Nanobody designs against an Actinomadura madurae acetyltransferase

The target was an acetyltransferase (GNAT) family protein from Actinomadura madurae.

Target sequence: MSPASPHFCFVADADGGPVGFVTGMVGPIGLFENRAGRIEDLFVLPAHRRRGLATELVDAAVAELGRRGVVVYNVEVPHDWRAGLAFWRRRRHWKQDAVVFSRYD

Starting nanobody sequence: QVQLQESGGGLVQPGGSLRLSCAASGTIIGDNPMGWYRQAPGKERELVASIYNPNVKIYAESVEGRFTISRDNVKNTLYLQMNSLKPEDTAMYYCRDLEYDSWGQGTQVTVSS

The two are predicted to dock like this:
């Protein structure tokens, strides 16, 4: 029996095919040394936005993270992505809590 | 009080198909969010597929394209059509009504040569 992957992906299907997805993982993440879960990608095709799909994908990811026993749930939102920031800021139970600085070589 | 009863599990060879059924009683499942979960030995229960309204279905990536969730409101029954089955699909499969957080008893699916 293989160990469970720390990653997951859920796909939303509509109109006969995939129209969105969410990915995430569990692991030790930065300042959150307790078991932490992270939603990494969330995407819905433009033609299918405003139908609540992003909310449903997030709900699936949160349920999966909960099933895996995480005690903290994270998402990183690019600071210049206004629609993403608006989406996450209106969600109950989520608070803007930290800033990430990146270095690329 | 919602009662859910799964059926349709069994032993099947890799590449085969099964259709799971989840009969609901005590309420009409209607447009309630519903889902199929599975638990393999030694693992936690995981979401396989869910249906949130008539046109929106969410699948775990590992089953997308192979499994189809659906429901029949006349029969008050949720279905999971499972095609192209693989050994890693072996698990106990559970039906859940997410509105009431109710679970069925489970049906075993075993995929082996």
């Amino acid at each position: 029996m293989s160990p469970a992957s720390p990653h997951f992906c859920f796909v939303a299907d509509a109109d006969g095919g995939p129209v969105g997805f969410v990915t995430g993982m569990v692991g030790p993440i930065g300042l959150f040394e307790n078991r932490a879960g992270r939603i990494e990608d969330l995407f819905v095709l433009p033609a299918h936005r405003r139908r609540g799909l992003a909310t449903e994908l997030v709900d699936a990811a949160v349920a999966e993270l909960g099933r895996r026993g995480v005690v903290v749930y994270n998402v990183e939102v690019p600071h210049d992505w206004r629609a993403g920031l608006a989406f996450w800021r209106r969600r109950r139970h989520w608070k803007q809590d930290a800033v990430v600085f990146s270095r690329y070589d | 009080q919602v009662q859910l009863q799964e059926s349709g599990g069994g032993l099947v060879q890799p590449g085969g198909s099964l259709r799971l059924s989840c009969a609901a009683s005590g309420t009409i499942i209607g447009d309630n969010p519903m889902g199929w979960y599975r638990q393999a030995p030694g693992k936690e229960r995981e979401l396989v597929a869910s249906i949130y309204n008539p046109n929106v279905k969410i699948y775990a990536e590992s089953v997308e394209g192979r499994f189809t969730i659906s429901r029949d409101n006349v029969k008050n029954t949720l279905y999971l059509q499972m095609n192209s089955l693989k050994p890693e699909d072996t698990a106990m499969y559970y039906c859940r009504d997410l509105e009431y957080d109710s679970w069925g008893q489970g049906t075993q699916v075993t995929v082996s040569s």

All structures and effects on binding described here were computed, and none was tested by experiment.

Under I58G, the predicted affinity of the binder moved downward. In the starting design, which served as the parent, I58 of CDR2 lay against target F10, A12, E56 and L57. Glycine has no side chain to cover this mostly hydrophobic patch, a likely reason for the loss, although the variant could not be placed reliably on the target. The change was dropped.

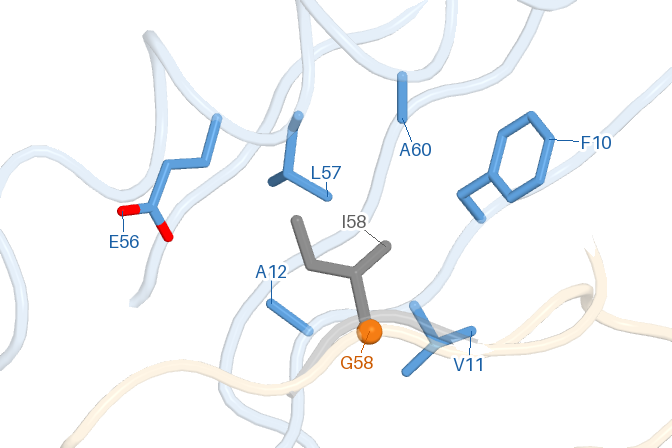
I58G laid onto the parent's pose near target F10, A12 and L57, with the old side chain gray, the new residue orange and target residues blue. Here and below, any dashes link polar atoms that lie close in one sampled model; the text goes by what most predictions agree on, which may be fewer bonds.

In the V56A variant, predicted recognition of the target was poorer. Binder V56, also in CDR2, had rested on target L53, and the shorter alanine presumably gave up some of that hydrophobic contact. Its own contacts were uncertain because the model found no dependable pose. The parent was kept.

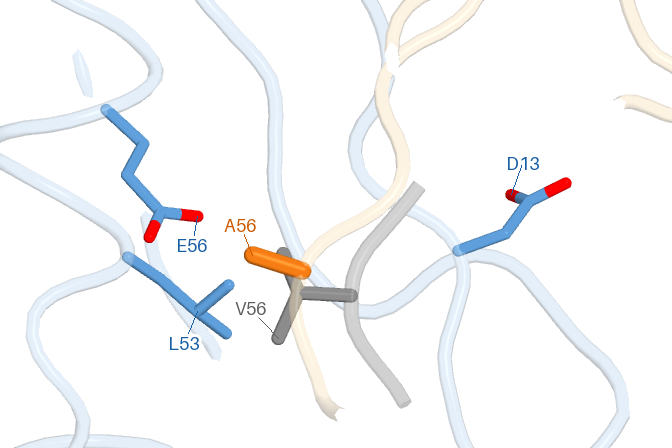
V56A laid onto the parent's pose, with target D13, L53 and E56.

Per the model, Y52I, I58S and Y59L together probably lowered affinity for the target. In the parent's CDR2, Y52 touched target E56, I58 covered the patch around target F10, and Y59 lay against target D13 while making a backbone hydrogen bond to target V11. A small polar serine seemed ill suited to that patch, but the pose was uncertain and no single change could be blamed. None was retained.

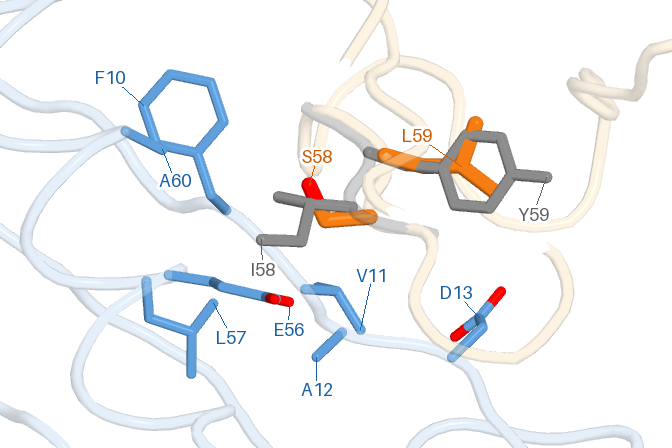
I58S and Y59L laid onto the parent's pose, near target F10, V11, D13 and L57.

Once P33K was introduced, the modeled interaction with the target strengthened. P33 in CDR1 had made no stable contact, whereas the lysine just reached target E56, which binder I58 no longer touched. A positive charge near this glutamate may have helped, though the contact was marginal. This design became the parent.

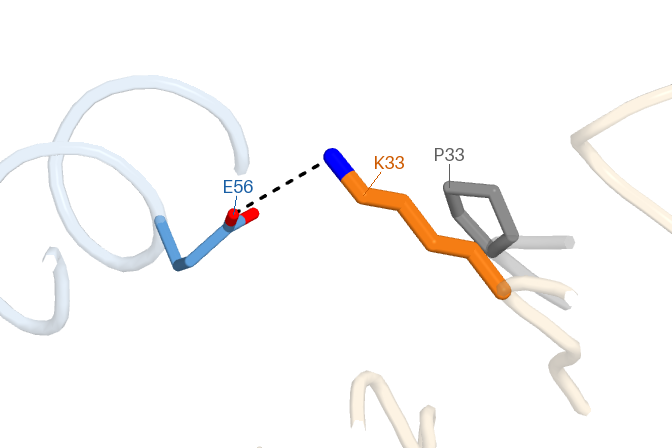
P33K with target E56.

Under Y52L, N53P and P54N, predicted affinity moved upward. Binder L52 leaned on target E56 as the tyrosine had, position 53 still had no lasting contact, and N54 grazed target R51 where the proline had made no stable contact. Moving the proline along CDR2 may have reshaped the loop favorably, but the changes were not tested separately. All three were carried forward.

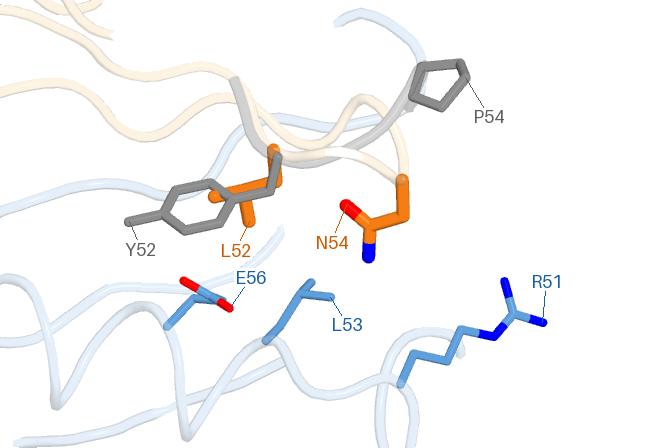
Y52L and P54N with target R51, L53 and E56.

In the G30R variant, predicted recognition of the target was intact, about level with the parent's. Neither residue at this CDR1 position engaged the target steadily. Elsewhere, binder E46 gained a salt bridge to target R67 but also came near the like charge of target E64, effects that may have offset each other. The change was not adopted.

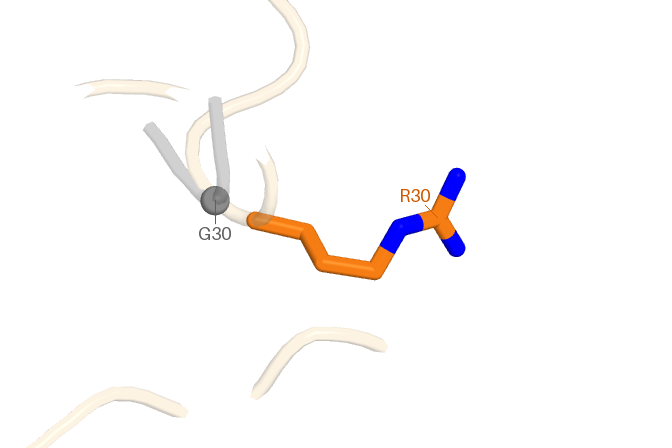
G30R, with no target residue near enough to be drawn.

Per the model, L52Y, I58M and Y59W together probably lowered affinity by a wide margin. In the parent, L52 touched target E56, I58 sat on target F10, A12 and L57, and Y59 met target V11 and D13. Flexible methionine and bulky tryptophan may have fitted poorly along the target strand, but without a trustworthy pose the cause remained open. The parent stayed as it was.

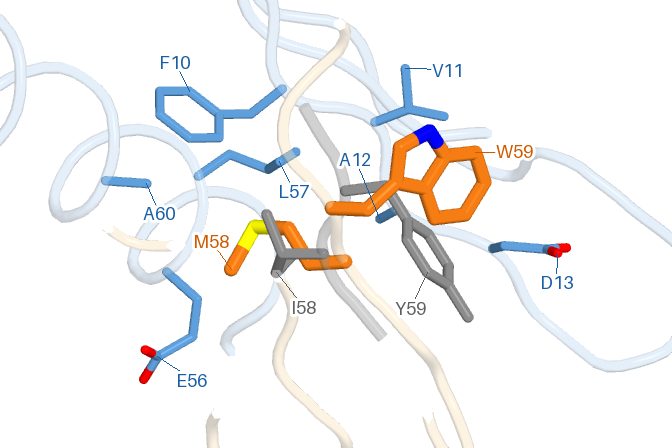
I58M and Y59W near target F10, V11, A12, D13 and L57.

Once V56Y was introduced, the modeled interaction strengthened greatly. Valine had reached only target L53. Tyrosine kept that contact, extended to target A14, V19, H48 and R51, and formed hydrogen bonds with H48 and R51. Its ring and hydroxyl appeared to suit a site that is partly hydrophobic and partly polar. Binder N54 also gained a hydrogen bond to the backbone of target R51, and binder E46 a salt bridge to target R67. This design became the parent.

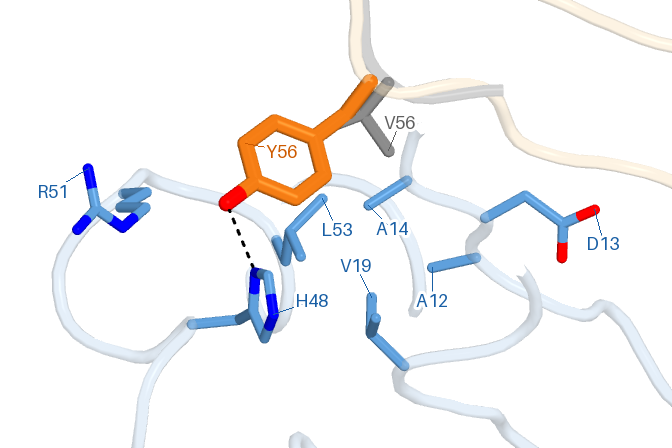
V56Y with target A14, V19, H48, R51 and L53.

Under L52N, predicted affinity moved downward. The binder's leucine had packed against target E56, and asparagine made a hydrogen bond to it instead. Binder E46 lost its contact and salt bridge with target R67, and binder N54 its bond to target R51. The new hydrogen bond, which would have to compete with water, apparently did not repay these losses. Leucine was kept.

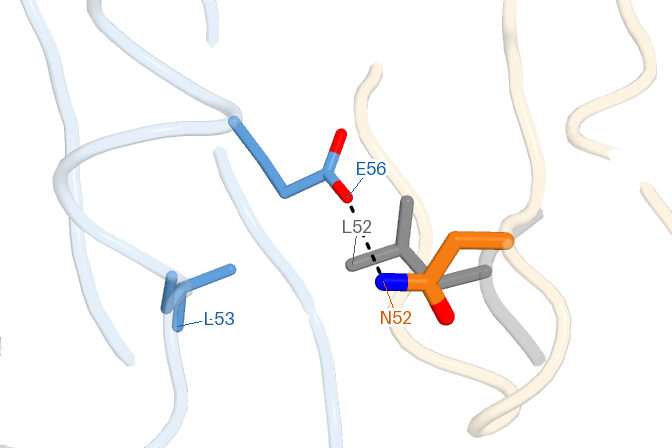
L52N with target L53 and E56.

In the K57P variant, predicted recognition of the target was much poorer. The contacts did not explain this: the backbone hydrogen bond from this CDR2 position to target D13 survived, proline added packing against D13, and binder I58 regained target E56. Proline restricts the backbone and may have strained a segment that pairs with the target strand. The change was dropped.

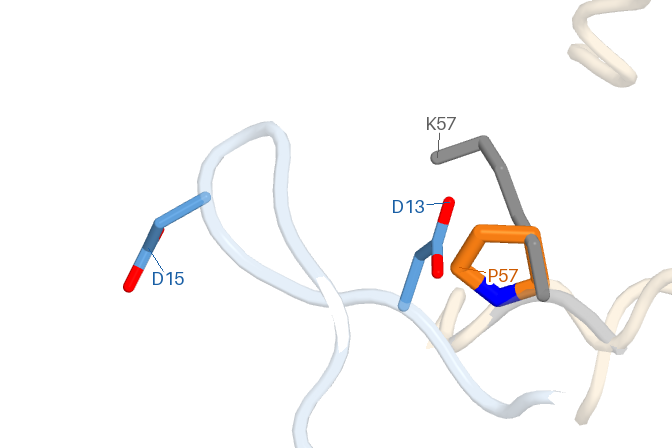
K57P with target D13 and D15.

Per the model, K57S probably did not alter affinity appreciably. Serine made the same backbone hydrogen bond to target D13 as lysine, and binder I58 again touched target E56. Taken with the proline result, this suggested that the backbone at position 57 mattered more than the lysine's length or charge. The parent kept K57.

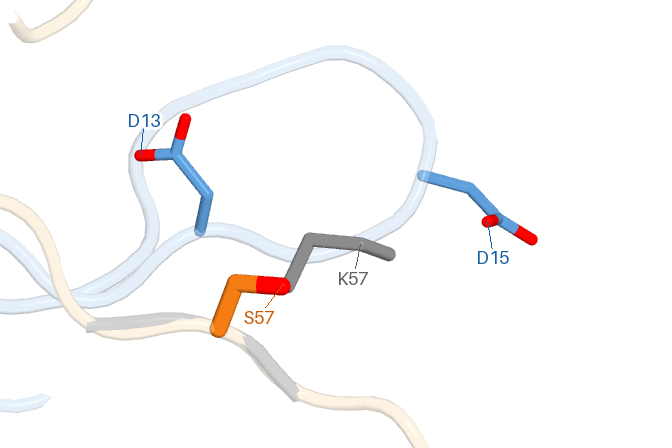
K57S with target D13 and D15.

Once N54H, N55S and Y56R were introduced, the modeled interaction weakened. Binder H54 lacked the asparagine's hydrogen bond to the backbone of target R51, and position 55 had no stable contact before or after. Binder R56 bonded to that backbone itself but gave up the tyrosine's packing and hydrogen bonds, a plausible though not isolated cause. Binder I58 gained target E56, while binder E64 lost its packing on target D13. The set was discarded.

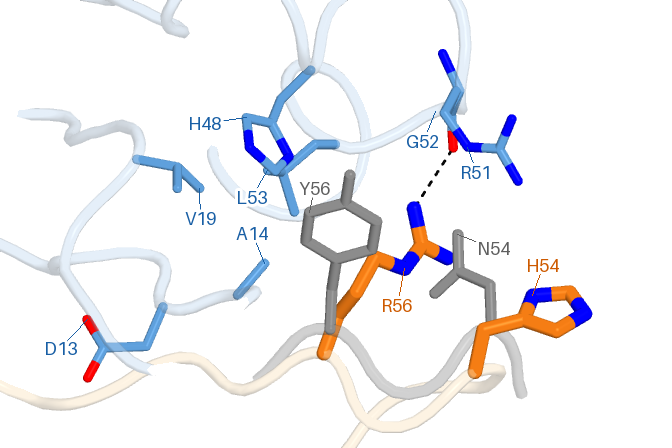
Y56R and N54H near target A14, V19, H48, R51 and L53.

Under N55T, Y56F and Y59K, predicted affinity moved sharply downward. Binder T55 made no steady contact. F56 still lay against target A14, H48, R51 and L53, but it lost V19 and, lacking a hydroxyl, the hydrogen bonds. Binder K59 kept the backbone bond to target V11 and traded packing on target D13 for a salt bridge. Binder K33, N54 and E64 also lost contacts with target E56, R51 and D13, respectively. The missing hydroxyl may have mattered, but its share could not be separated out. The parent was kept.

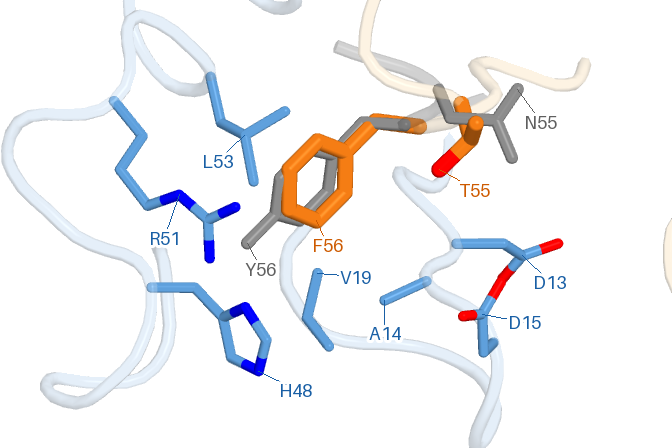
Y56F and N55T near target A14, V19, H48, R51 and L53.

In the Y56L variant, predicted recognition of the target was far poorer. Leucine touched only target L53, as the original valine had, and binder N54 lost its bond to the backbone of target R51. As a lone change, this indicated that a hydrophobic side chain was not enough, and that the tyrosine's reach and hydrogen bonding probably accounted for its advantage. Y56 stayed.

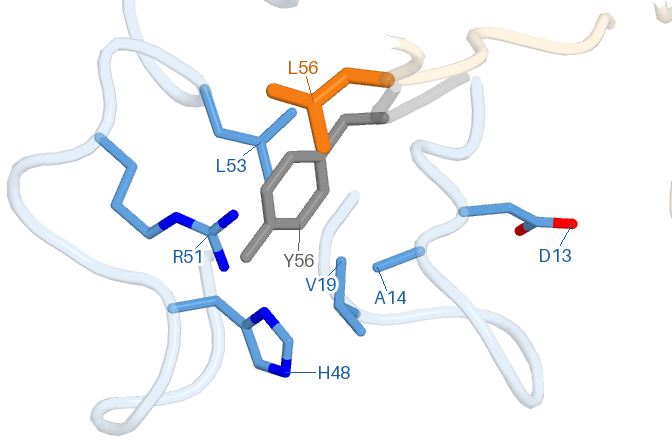
Y56L near target A14, V19, H48, R51 and L53.

Per the model, Y56W, I58V and Y59N together probably lowered affinity a great deal. Tryptophan rested on target G52 and L53 without the tyrosine's other contacts, perhaps because it was too large for the site. The smaller V58 kept target F10 and L57 but lost A12. Binder N59 held the backbone bond to target V11 and replaced packing on target D13 with a hydrogen bond. Binder N54 lost its bond to target R51, and binder E64 its packing on target D13. None of the changes was carried forward.

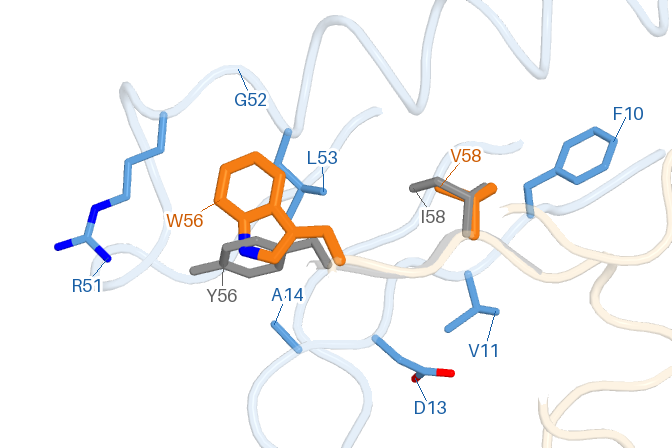
Y56W and I58V near target F10, G52, L53 and L57.

Once L52K, Y56L and Y59V were introduced, the modeled interaction weakened greatly. Binder K52 kept the packing on target E56 and added a salt bridge, while binder K33 lost its contact there. Binder L56 reached only target L53 and E56, and V59 kept the backbone bond to target V11 but no longer touched D13. The salt bridge from binder E46 to target R67 and the bond from binder N54 to target R51 also disappeared. Y56L had been very costly alone and could have explained much of this result. The parent was retained.

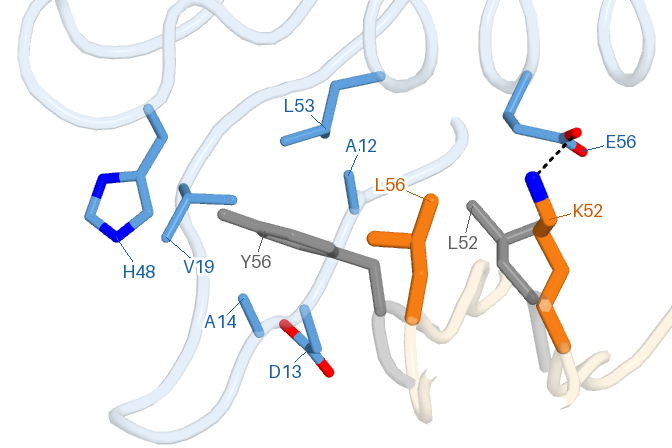
Y56L and L52K near target H48, L53 and E56.

The best design overall carried P33K, Y52L, N53P, P54N and V56Y, and was predicted to bind far better than the start, with a confidently modeled interface.

Final sequence: QVQLQESGGGLVQPGGSLRLSCAASGTIIGDNKMGWYRQAPGKERELVASILPNNYKIYAESVEGRFTISRDNVKNTLYLQMNSLKPEDTAMYYCRDLEYDSWGQGTQVTVSS

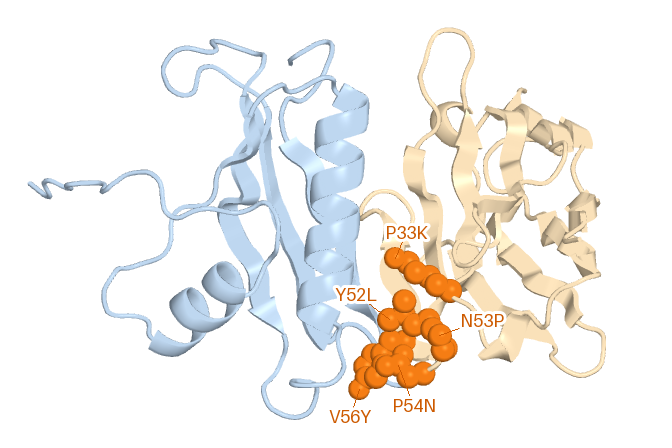
The whole final complex, with the target pale blue, the binder pale orange and side chains that differ from the start as orange spheres.

The predictions favored a binder that paired its backbone at K57, Y59 and E61 with the target strand at D13, V11 and C9, respectively. The clearest side-chain preference was for tyrosine at binder position 56, packed among target A14, V19 and L53 and hydrogen-bonded to target H48 and R51. Binder position 58 favored a branched hydrophobic residue, isoleucine, over target F10, A12 and L57, with framework L47 and A60 also covering F10. Around this core, binder L52 packed against target E56, binder K33 and E46 formed salt bridges with target E56 and R67 in the final model, and binder N54 bonded to the backbone of target R51.

The predictions tolerated serine at binder position 57 and arginine at 30. They disfavored proline at 57, glycine at 58, asparagine at 52 and every design that replaced Y56. Designs that replaced binder Y59 also fared worse, but always alongside other changes, so the preference for tyrosine there was less certain.